# Nanobody design review: a Rhodobacterales methyltransferase family protein

The target is a methyltransferase family protein from Rhodobacterales.

Target sequence: MMATDTTPSRRATPDDVIATYDAVGPEWAKARDRRLIERRWVDRMLAAAPRNGGRRRVLDLGCGSGAPIAQYVADRGAEVTGVDASRVMLGLFQKNLPRARAFHHDMRGLRLSEKFDAILAWDSFFHLSGPDQQSMFPTFAEHAAPGCALMFTSGPSAGTAIGDVAGKPIFHESLSPKTYKGLLEMHGFKPLAFIPEDPDCGMHSVWLARFDGLPREEGPKPANKG

Starting nanobody (VHH), numbered sequentially along the chain: EVQLVESGGGLVQPGGSLRLSCAASGRIGSVNIQAWYRQAPGKGRELVAGIIVEEILIYADSVKGRFTISRDNAKNTLYLQMNSLRPEDTAVYYCVARWPNKDGIEPIDENRKFYWGQGTLVTVSS

This is the structural model for those sequences.
């Protein structure tokens, strides 16, 4: 019970996130629900993703332990690449998905010099500050193959909050749905779906988009060519 | 219907400045994005700067600190102030507006909601 509003130990900043997962990652991963309530969304992402030479390359940003989501993606035959700034979480990922690639790296400023058929940021992206989230959209685009599916979770509306991971406070921020839509569209992504607080997915707010490339000239064209 | 007309392009020396304008007919405030893109000869179009309805300003890394996007709602006009111009900034600059979406993400009839101007040429000559 929050008997008082003067509880100062419930603070967290975006800069605390990595250290927090380093400290409690194994405990949090052990307690995590493995029923894969996310399956319908992951299936939608995979169905939207193109195959490049018969391959489906999936980039998992803030991949954590890889269970259950990245395991399921790999079980569906996709080539998974995991990225996490926590060495502790990435160690668990490597144990759980020994055939997947794993990179110890902050998603901010990521430059793998590769294109992917799907990019996933599940319960990871919203730990970034608003400005850092905005800066990720060029990074998403830089790693997107033509037709790449992008899926990430957010809050339902703009704001900051302090969440809890294994008893420790952790930073959350969400931009508004209109802002996410604008960021997507400005960086060549066409929004396909947004469901705020999906009751069939544990009240997660989920975005799905497709990389079409930068906006092309649209609207009626003069008839002088045709 | 929204129509967009760019002006203010021209020839300028490196280090110089230009201010581009994009006059709009119709209700610009009903769109969720107003932006400038550019296309250099032989290259693809790229985002330069944008405004989202909630006044979030976005800049390409190559122009941060040199370019400023702004809007005058009374004149229905979008501006791009370009300072410290470089030869690499030479391009046709396009003004863009896009429709807002509802609660769900459905790109219904997307082509009729997106508008591009005809472009204005900026040449930065060394």
């Amino acid at each position: 019970m929050m008997a008082t509003d003067t509880t100062p130990s419930r603070r967290a900043t975006p800069d605390d996130v990595i250290a927090t997962y380093d400290a409690v990652g194994p405990e949090w991963a052990k307690a995590r629900d493995r029923r894969l309530i996310e399956r319908r969304w992951v299936d939608r992402m995979l169905a939207a993703a193109p195959r490049n030479g018969g391959r489906r390359r999936v980039l998992d940003l803030g991949c954590g332990s890889g269970a259950p989501i990245a395991q399921y993606v790999a079980d569906r035959g996709a080539e998974v690449t995991g990225v996490d700034a926590s060495r502790v979480m990435l160690g668990l990922f490597q144990k759980n998905l020994p055939r997947a690639r794993a990179f110890h790296h902050d998603m901010r400023g990521l430059r793998l010099s590769e294109k992917f058929d799907a990019i996933l940021a599940w319960d990871s992206f919203f730990h970034l500050s608003g400005p850092d989230q905005q800066s990720m959209f060029p990074t998403f685009a830089e790693h997107a193959a033509p037709g790449c599916a992008l899926m990430f979770t957010s809050g339902p509306s703009a704001g900051t909050a302090i969440g809890d991971v294994a008893g420790k406070p952790i930073f959350h921020e969400s931009l508004s749905p209109k802002t996410y839509k604008g960021l997507l569209e400005m960086h060549g992504f066409k929004p396909l779906a947004f469901i705020p607080e999906d009751p069939d997915c544990g009240m997660h707010s989920v975005w799905l988009a497709r990389f079409d490339g930068l906006p092309r000239e649209e609207g009626p064209k003069p008839a002088n060519k045709g | 219907e929204v129509q967009l007309v760019e002006s203010g392009g021209g020839l300028v020396q490196p280090g110089g400045s230009l201010r581009l304008s994009c006059a709009a007919s119709g209700r610009i405030g009903s769109v969720n994005i107003q932006a400038w893109y550019r296309q250099a000869p032989g290259k693809g179009r790229e985002l330069v700067a944008g405004i989202i309805v909630e006044e979030i300003l976005i800049y390409a890394d190559s122009v941060k600190g040199r370019f400023t996007i702004s809007r005058d709602n009374a004149k229905n006009t979008l501006y791009l102030q370009m300072n410290s111009l470089r030869p690499e900034d030479t391009a046709v600059y396009y003004c863009v507006a896009r429709w807002p979406n509802k609660d769900g993400i459905e790109p219904i009839d997307e082509n009729r909601k997106f508008y591009w101007g005809q472009g204005t040429l900026v040449t930065v000559s060394s």

All structures and effects on binding described here come from computation, and none has been measured.

## Round 1: Position 114

Asparagine in place of Phe114, in the binder's CDR3, is predicted to be severely damaging. The phenylalanine only grazes target residues Glu185, Glu218 and Gly219, yet with asparagine the nanobody has no reliable placement on the target. Such light contacts hardly explain so large a loss. One possibility is that the aromatic ring supports the shape of CDR3 in a way that a small polar amide cannot. The starting design remains the template, the best design so far and the one on which the next substitution is made.

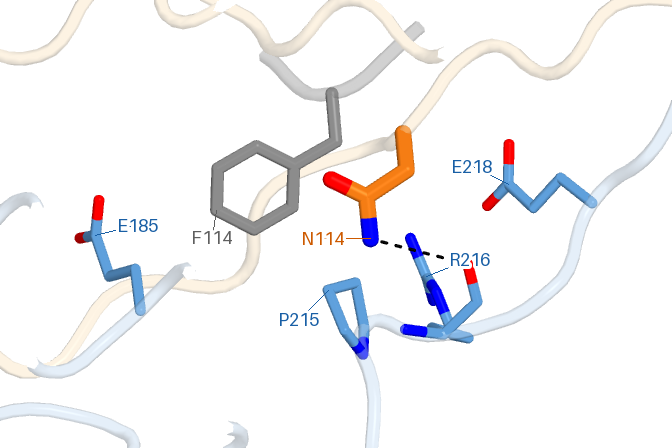
Asparagine (orange) in place of binder Phe114 (gray), with target residues Glu185, Pro215, Arg216 and Glu218 in blue. In every panel, a dashed line is a polar contact in that particular model; only those that persist from model to model count as bonds in the text.

## Round 2: Position 101

Methionine in place of Asn101, also in CDR3, is predicted to be tolerated, leaving the design about level with the template. Neither side chain keeps a steady contact with the target, which probably explains why exchanging a polar amide for a hydrophobic chain matters so little. The substitution is not carried forward.

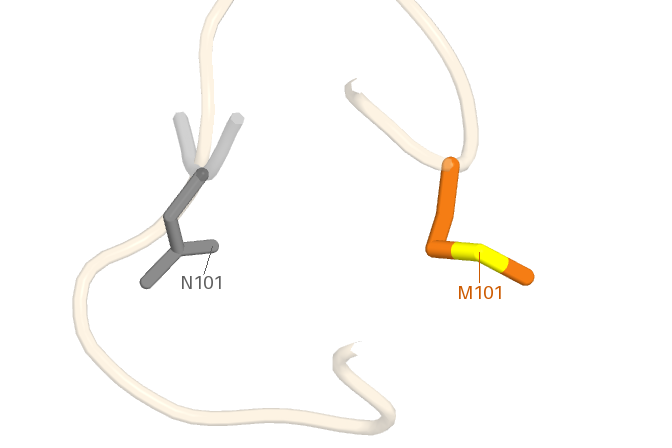
Methionine in place of binder Asn101, with the old binder laid onto the new pose and no target residue near enough to draw.

## Round 3: Position 54

With tyrosine in place of Glu54 in CDR2, the predicted effect is severely damaging. The glutamate forms a hydrogen bond with Ser176 in a target loop, whereas the tyrosine variant settles into no dependable binding mode. A carboxylate is a good acceptor for a serine hydroxyl, and a bulky, rigid phenol may be unable to reproduce that geometry or fit the same space. The template keeps Glu54.

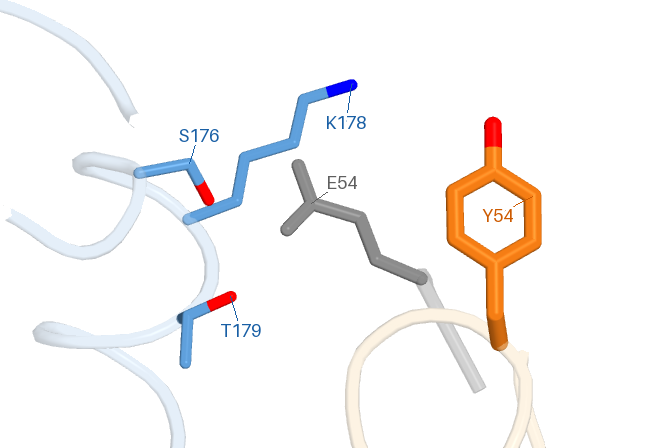
Tyrosine in place of binder Glu54, laid onto the earlier design's pose beside target Ser176, Lys178 and Thr179.

## Round 4: Positions 101 and 114

This round combines tyrosine in place of Asn101 with arginine in place of Phe114, and the pair is predicted to be severely damaging. In the template, Asn101 has no lasting target contact and Phe114 brushes target Glu185, Glu218 and Gly219. The variant cannot be placed with confidence.

The earlier single substitutions make position 114 the likelier cause, although neither change is tested alone. The nearby target glutamates might seem to invite an arginine, but any attraction is not enough to sustain this variant. Both substitutions are dropped.

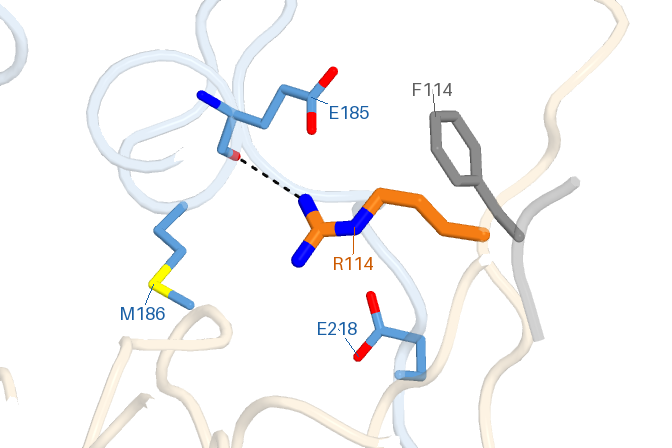
Arginine in place of binder Phe114, shown with target Glu185, Met186 and Glu218.

## Round 5: Position 108

Leucine in place of Ile108 in CDR3 is predicted to be advantageous. The isoleucine has no steady partner on the target. The leucine lies against Lys181 on a target helix and against Pro191, Leu192, Ala193 and Phe194 on a target strand.

The two side chains are equal in size, so shape is the probable explanation. Leucine branches one carbon farther from the backbone, which may let the loop settle onto this largely hydrophobic patch. The Leu108 variant becomes the template.

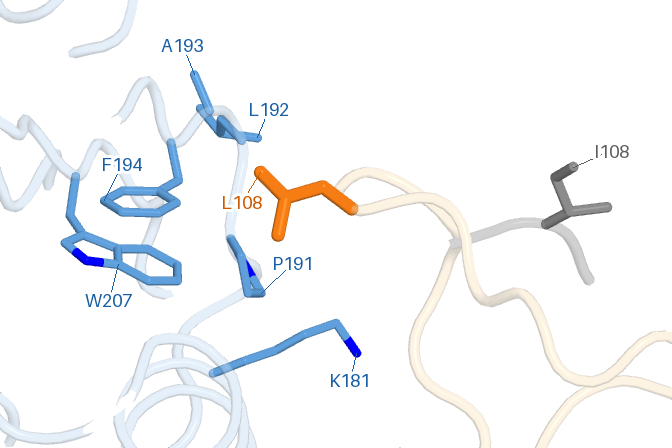
Leucine in place of binder Ile108, with the old binder laid onto the new pose, among target Lys181, Pro191, Leu192, Ala193, Phe194 and Trp207.

## Round 6: Position 33

In CDR1, asparagine in place of Ile33 is predicted to be damaging. The isoleucine rests on Gly182 and Met186 of the target helix, while asparagine retains only Met186. Glycine leaves an open spot on a helix surface, and a branched hydrocarbon probably covers it better than an amide does.

Binder Ile58 also loses target Gln134, and binder Arg112 comes close to the similarly charged target Lys181. New contacts from binder Ala35 to target Met186 and from binder Gln118 to target Pro222 do not make up the difference. Ile33 stays.

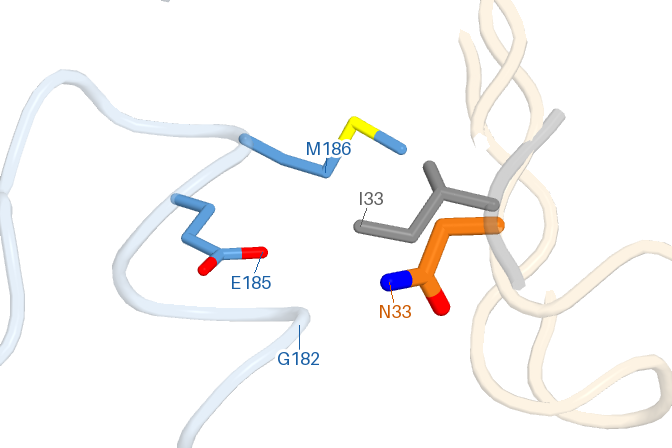
Asparagine in place of binder Ile33, next to target Gly182, Glu185 and Met186.

## Round 7: Positions 56 and 115

Leucine in place of Ile56 in CDR2, together with phenylalanine in place of Tyr115 in CDR3, is predicted to be damaging. Position 56 trades a faint contact with target Thr179 for packing against target Gln134, and position 115 gives up its light touch on target Glu218. Meanwhile binder Ile52 loses target Thr179, and binder Ile58 loses target Gln134.

Both changes are chemically conservative, but together they appear to disturb how CDR2 sits. Their separate effects are unknown, and the template takes neither.

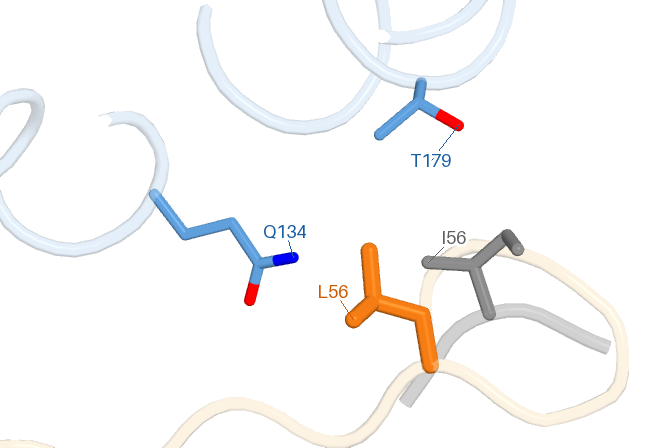
Leucine in place of binder Ile56, with target Gln134 and Thr179.

## Round 8: Position 113

The prediction for phenylalanine in place of Lys113 in CDR3 is that it is severely damaging. The lysine lies along Glu218 in a target loop, and no trustworthy complex emerges once it is replaced. A flexible, positively charged chain plausibly suits this acidic stretch better than a rigid, neutral ring, even though the template shows no salt bridge there. Lys113 is retained.

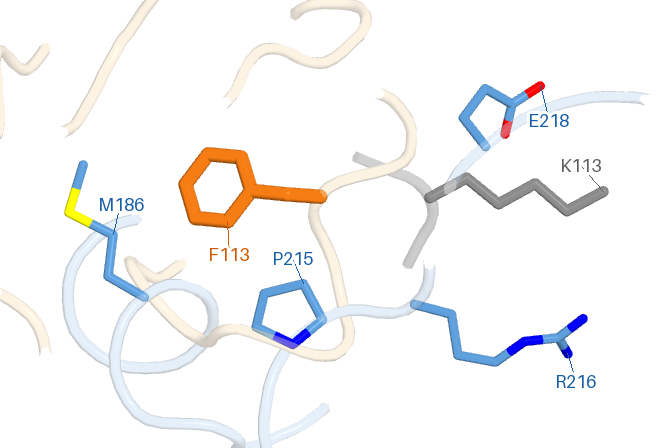
Phenylalanine in place of binder Lys113, laid onto the earlier design's pose near target Met186, Pro215, Arg216 and Glu218.

## Round 9: Position 114

Asparagine in place of Phe114, now on the template carrying Leu108, is again predicted to be severely damaging. Here the phenylalanine sits against target Pro215, a favorable kind of pairing between aromatic and proline rings. The asparagine variant has no reliable placement, so the added packing from binder Leu108 does not appear to make the ring dispensable. The template is unchanged.

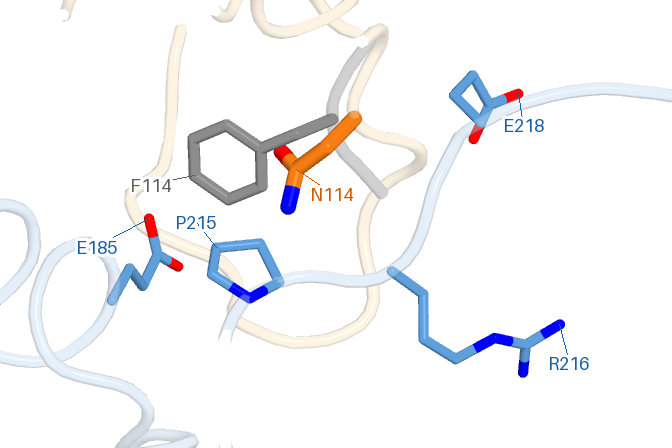
Asparagine in place of binder Phe114, laid onto the earlier design's pose with target Glu185, Pro215, Arg216 and Glu218.

## Round 10: Position 114

Aspartate in place of Phe114 is predicted to be severely damaging. The ring that meets target Pro215 is gone, and the binding mode becomes uncertain. A negative charge near target Glu185 and Glu218 could add repulsion, but neutral asparagine also fares very poorly. Loss of the large hydrophobic ring is the simpler inference, and Phe114 stays.

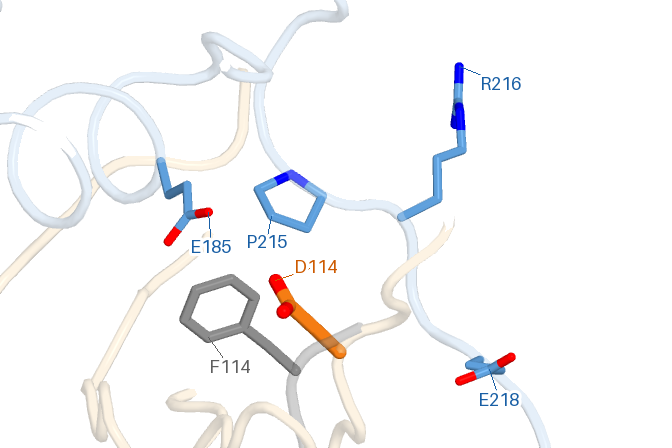
Aspartate in place of binder Phe114, alongside target Glu185, Pro215, Arg216 and Glu218.

## Round 11: Position 110

Aspartate in place of Glu110, which shortens a CDR3 side chain while keeping its charge, is predicted to be advantageous. The glutamate forms a salt bridge with target Lys190 in the starting design but only skims it in the current template. The aspartate has no steady target contact at all.

The binder shifts on the target, and its Ile56 now packs against target Thr179. Contacts at position 110 do not explain the gain, which may come indirectly from this new seating. Asp110 joins Leu108 in the template.

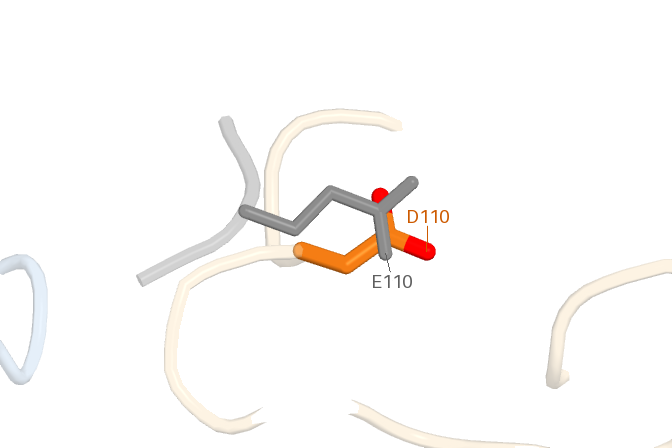
Aspartate in place of binder Glu110, with no target residue close enough to draw.

## Round 12: Positions 52 and 98

Tryptophan in place of Ile52 in CDR2 and threonine in place of Arg98 in CDR3 are together predicted to be severely damaging. Ile52 fits against Thr179, Gly182 and Met186 on the target helix, and Arg98 lies near the positive charge of target Lys181. The variant finds no convincing position on the target.

Tryptophan may be too large for this close fit. Threonine removes a possible repulsion, but also the side chain that forms a salt bridge with target Glu185 in the starting design. Either substitution could be responsible, and neither is kept.

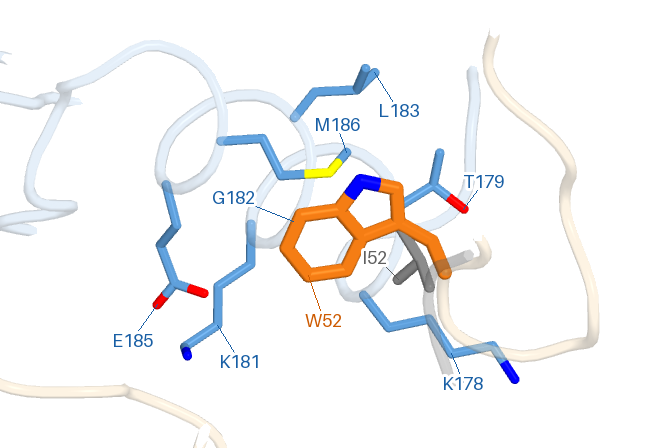
Tryptophan in place of binder Ile52, laid onto the earlier design's pose by target residues including Thr179, Gly182, Leu183 and Met186.

## Round 13: Positions 32 and 57

Pairing tryptophan in place of Asn32 in CDR1 with aspartate in place of Leu57 in CDR2 is predicted to be advantageous. Asn32 has no stable contact, whereas the tryptophan spreads across Lys178, Lys181 and Glu185 of the target helix. The hydrocarbon portions of these long, charged side chains can offer a good surface for an indole ring. Position 57 only grazes target Gln134 before and after.

Binder Glu55 also gains hydrogen bonds to target Ser176 and Thr179 and packs against target Lys178, while binder Ile33 loses contact with target Glu185. The tryptophan makes the more visible change, but the benefit can be assigned only to the pair. Both enter the template.

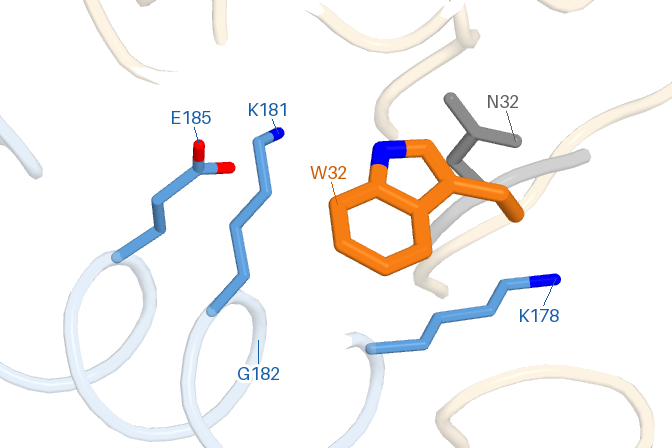
Tryptophan in place of binder Asn32, with target Lys178, Lys181, Gly182 and Glu185.

## Round 14: Position 111

Glutamine in place of Asn111 in CDR3 is predicted to be tolerated, with no clear gain or loss. Neither amide engages the target steadily, so the extra length seems to matter little. Binder Arg98 is no longer close to target Lys181, but separating these like charges brings no evident benefit. The template keeps Asn111.

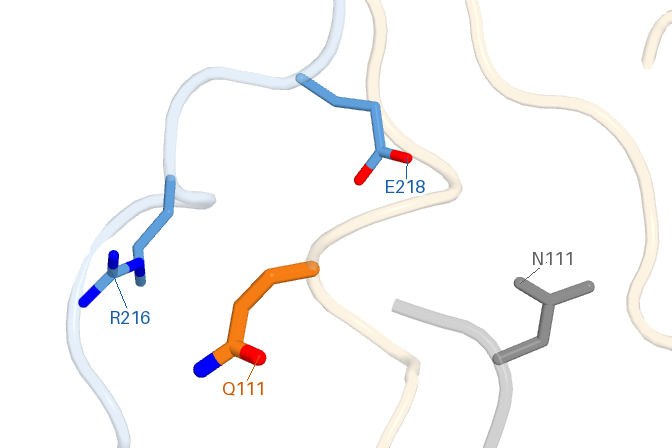
Glutamine in place of binder Asn111, with the old binder laid onto the new pose and target Arg216 and Glu218 drawn.

## Round 15: Position 55

Arginine in place of Glu55 reverses a charge in CDR2 and is predicted to be severely damaging. The glutamate hydrogen bonds to target Ser176 and Thr179 and lies against target Lys178, while the arginine holds no steady contact. Its side chain cannot accept hydrogen bonds from those hydroxyls and may be repelled by the lysine.

Binder Ile56 and Arg112 also lose target Gln134 and Lys190, respectively. Binder Ile33 and Val53 pick up target Gly182 and Lys178, and binder Arg98 parts from target Lys181, but these changes do not compensate. Glu55 stays.

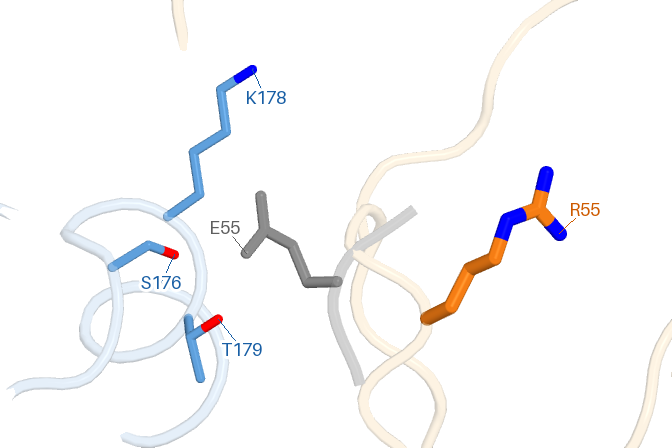
Arginine in place of binder Glu55, beside target Ser176, Lys178 and Thr179.

## Round 16: Positions 109 and 114

With methionine in place of Asp109 and serine in place of Phe114, both in CDR3, the change is predicted to be severely damaging. In the template, Asp109 just reaches target Lys190, and Phe114 rests against target Glu185 and Pro215. The variant yields no reliable complex. This fits every other replacement of Phe114, although a contribution from the methionine cannot be excluded. Neither substitution is carried forward.

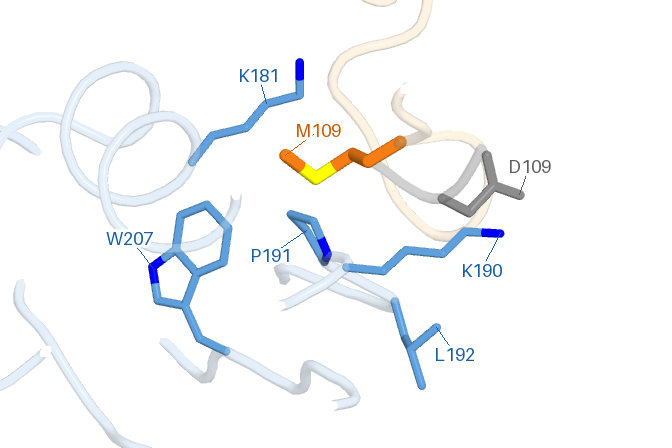
Methionine in place of binder Asp109, near target Lys181, Lys190, Pro191, Leu192 and Trp207.

## The resulting design

The best design overall is the template from round 13, which carries Trp32, Asp57, Leu108 and Asp110. It is predicted to be far better than the start, and its interface is modelled with confidence.

Final sequence: EVQLVESGGGLVQPGGSLRLSCAASGRIGSVWIQAWYRQAPGKGRELVAGIIVEEIDIYADSVKGRFTISRDNAKNTLYLQMNSLRPEDTAVYYCVARWPNKDGIEPLDDNRKFYWGQGTLVTVSS

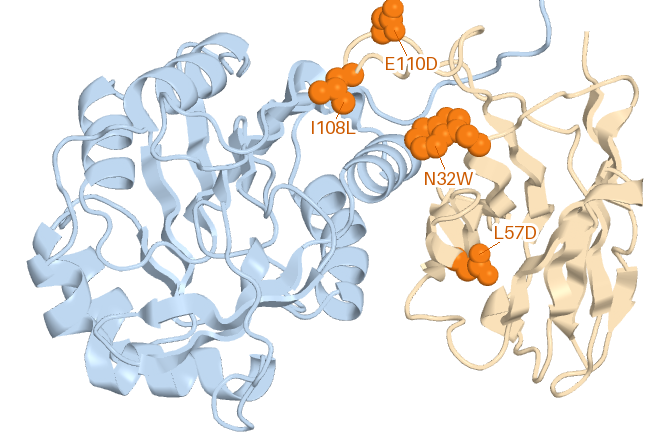
The whole final complex, with the target in pale blue, the binder in pale orange and the side chains that differ from the start as orange spheres.

## What this target wants from a binder

The predictions favor hydrophobic cover over the target helix from Lys178 to His187. Binder Ile33, Leu47, Ile52 and Ile58 gather around target Met186, whose backbone takes a hydrogen bond from binder Tyr37. Binder Trp32, favored in combination with Asp57, lies across the helix's charged side chains, and binder Arg98 forms a salt bridge with target Glu185. At binder position 108, leucine is preferred to isoleucine and reaches target Pro191, Ala193 and Phe194.

Near target Ser176, Lys178 and Thr179, the predictions favor glutamates at binder positions 54 and 55. Along the target loop containing Pro215 and Glu218, they favor binder Lys113 and, most consistently, Phe114. Aspartate is preferred to glutamate at binder position 110, apparently for an indirect reason.

The binder substitutions to avoid are polar or charged residues at 114, asparagine at 33, tyrosine at 54, arginine at 55 and phenylalanine at 113. Trp52 with Thr98 and Leu56 with Phe115 are disfavored as pairs. The single changes tried at 101 and 111 make little difference, but positions 108, 110 and 114 show that a residue with scant target contact can still matter for predicted binding.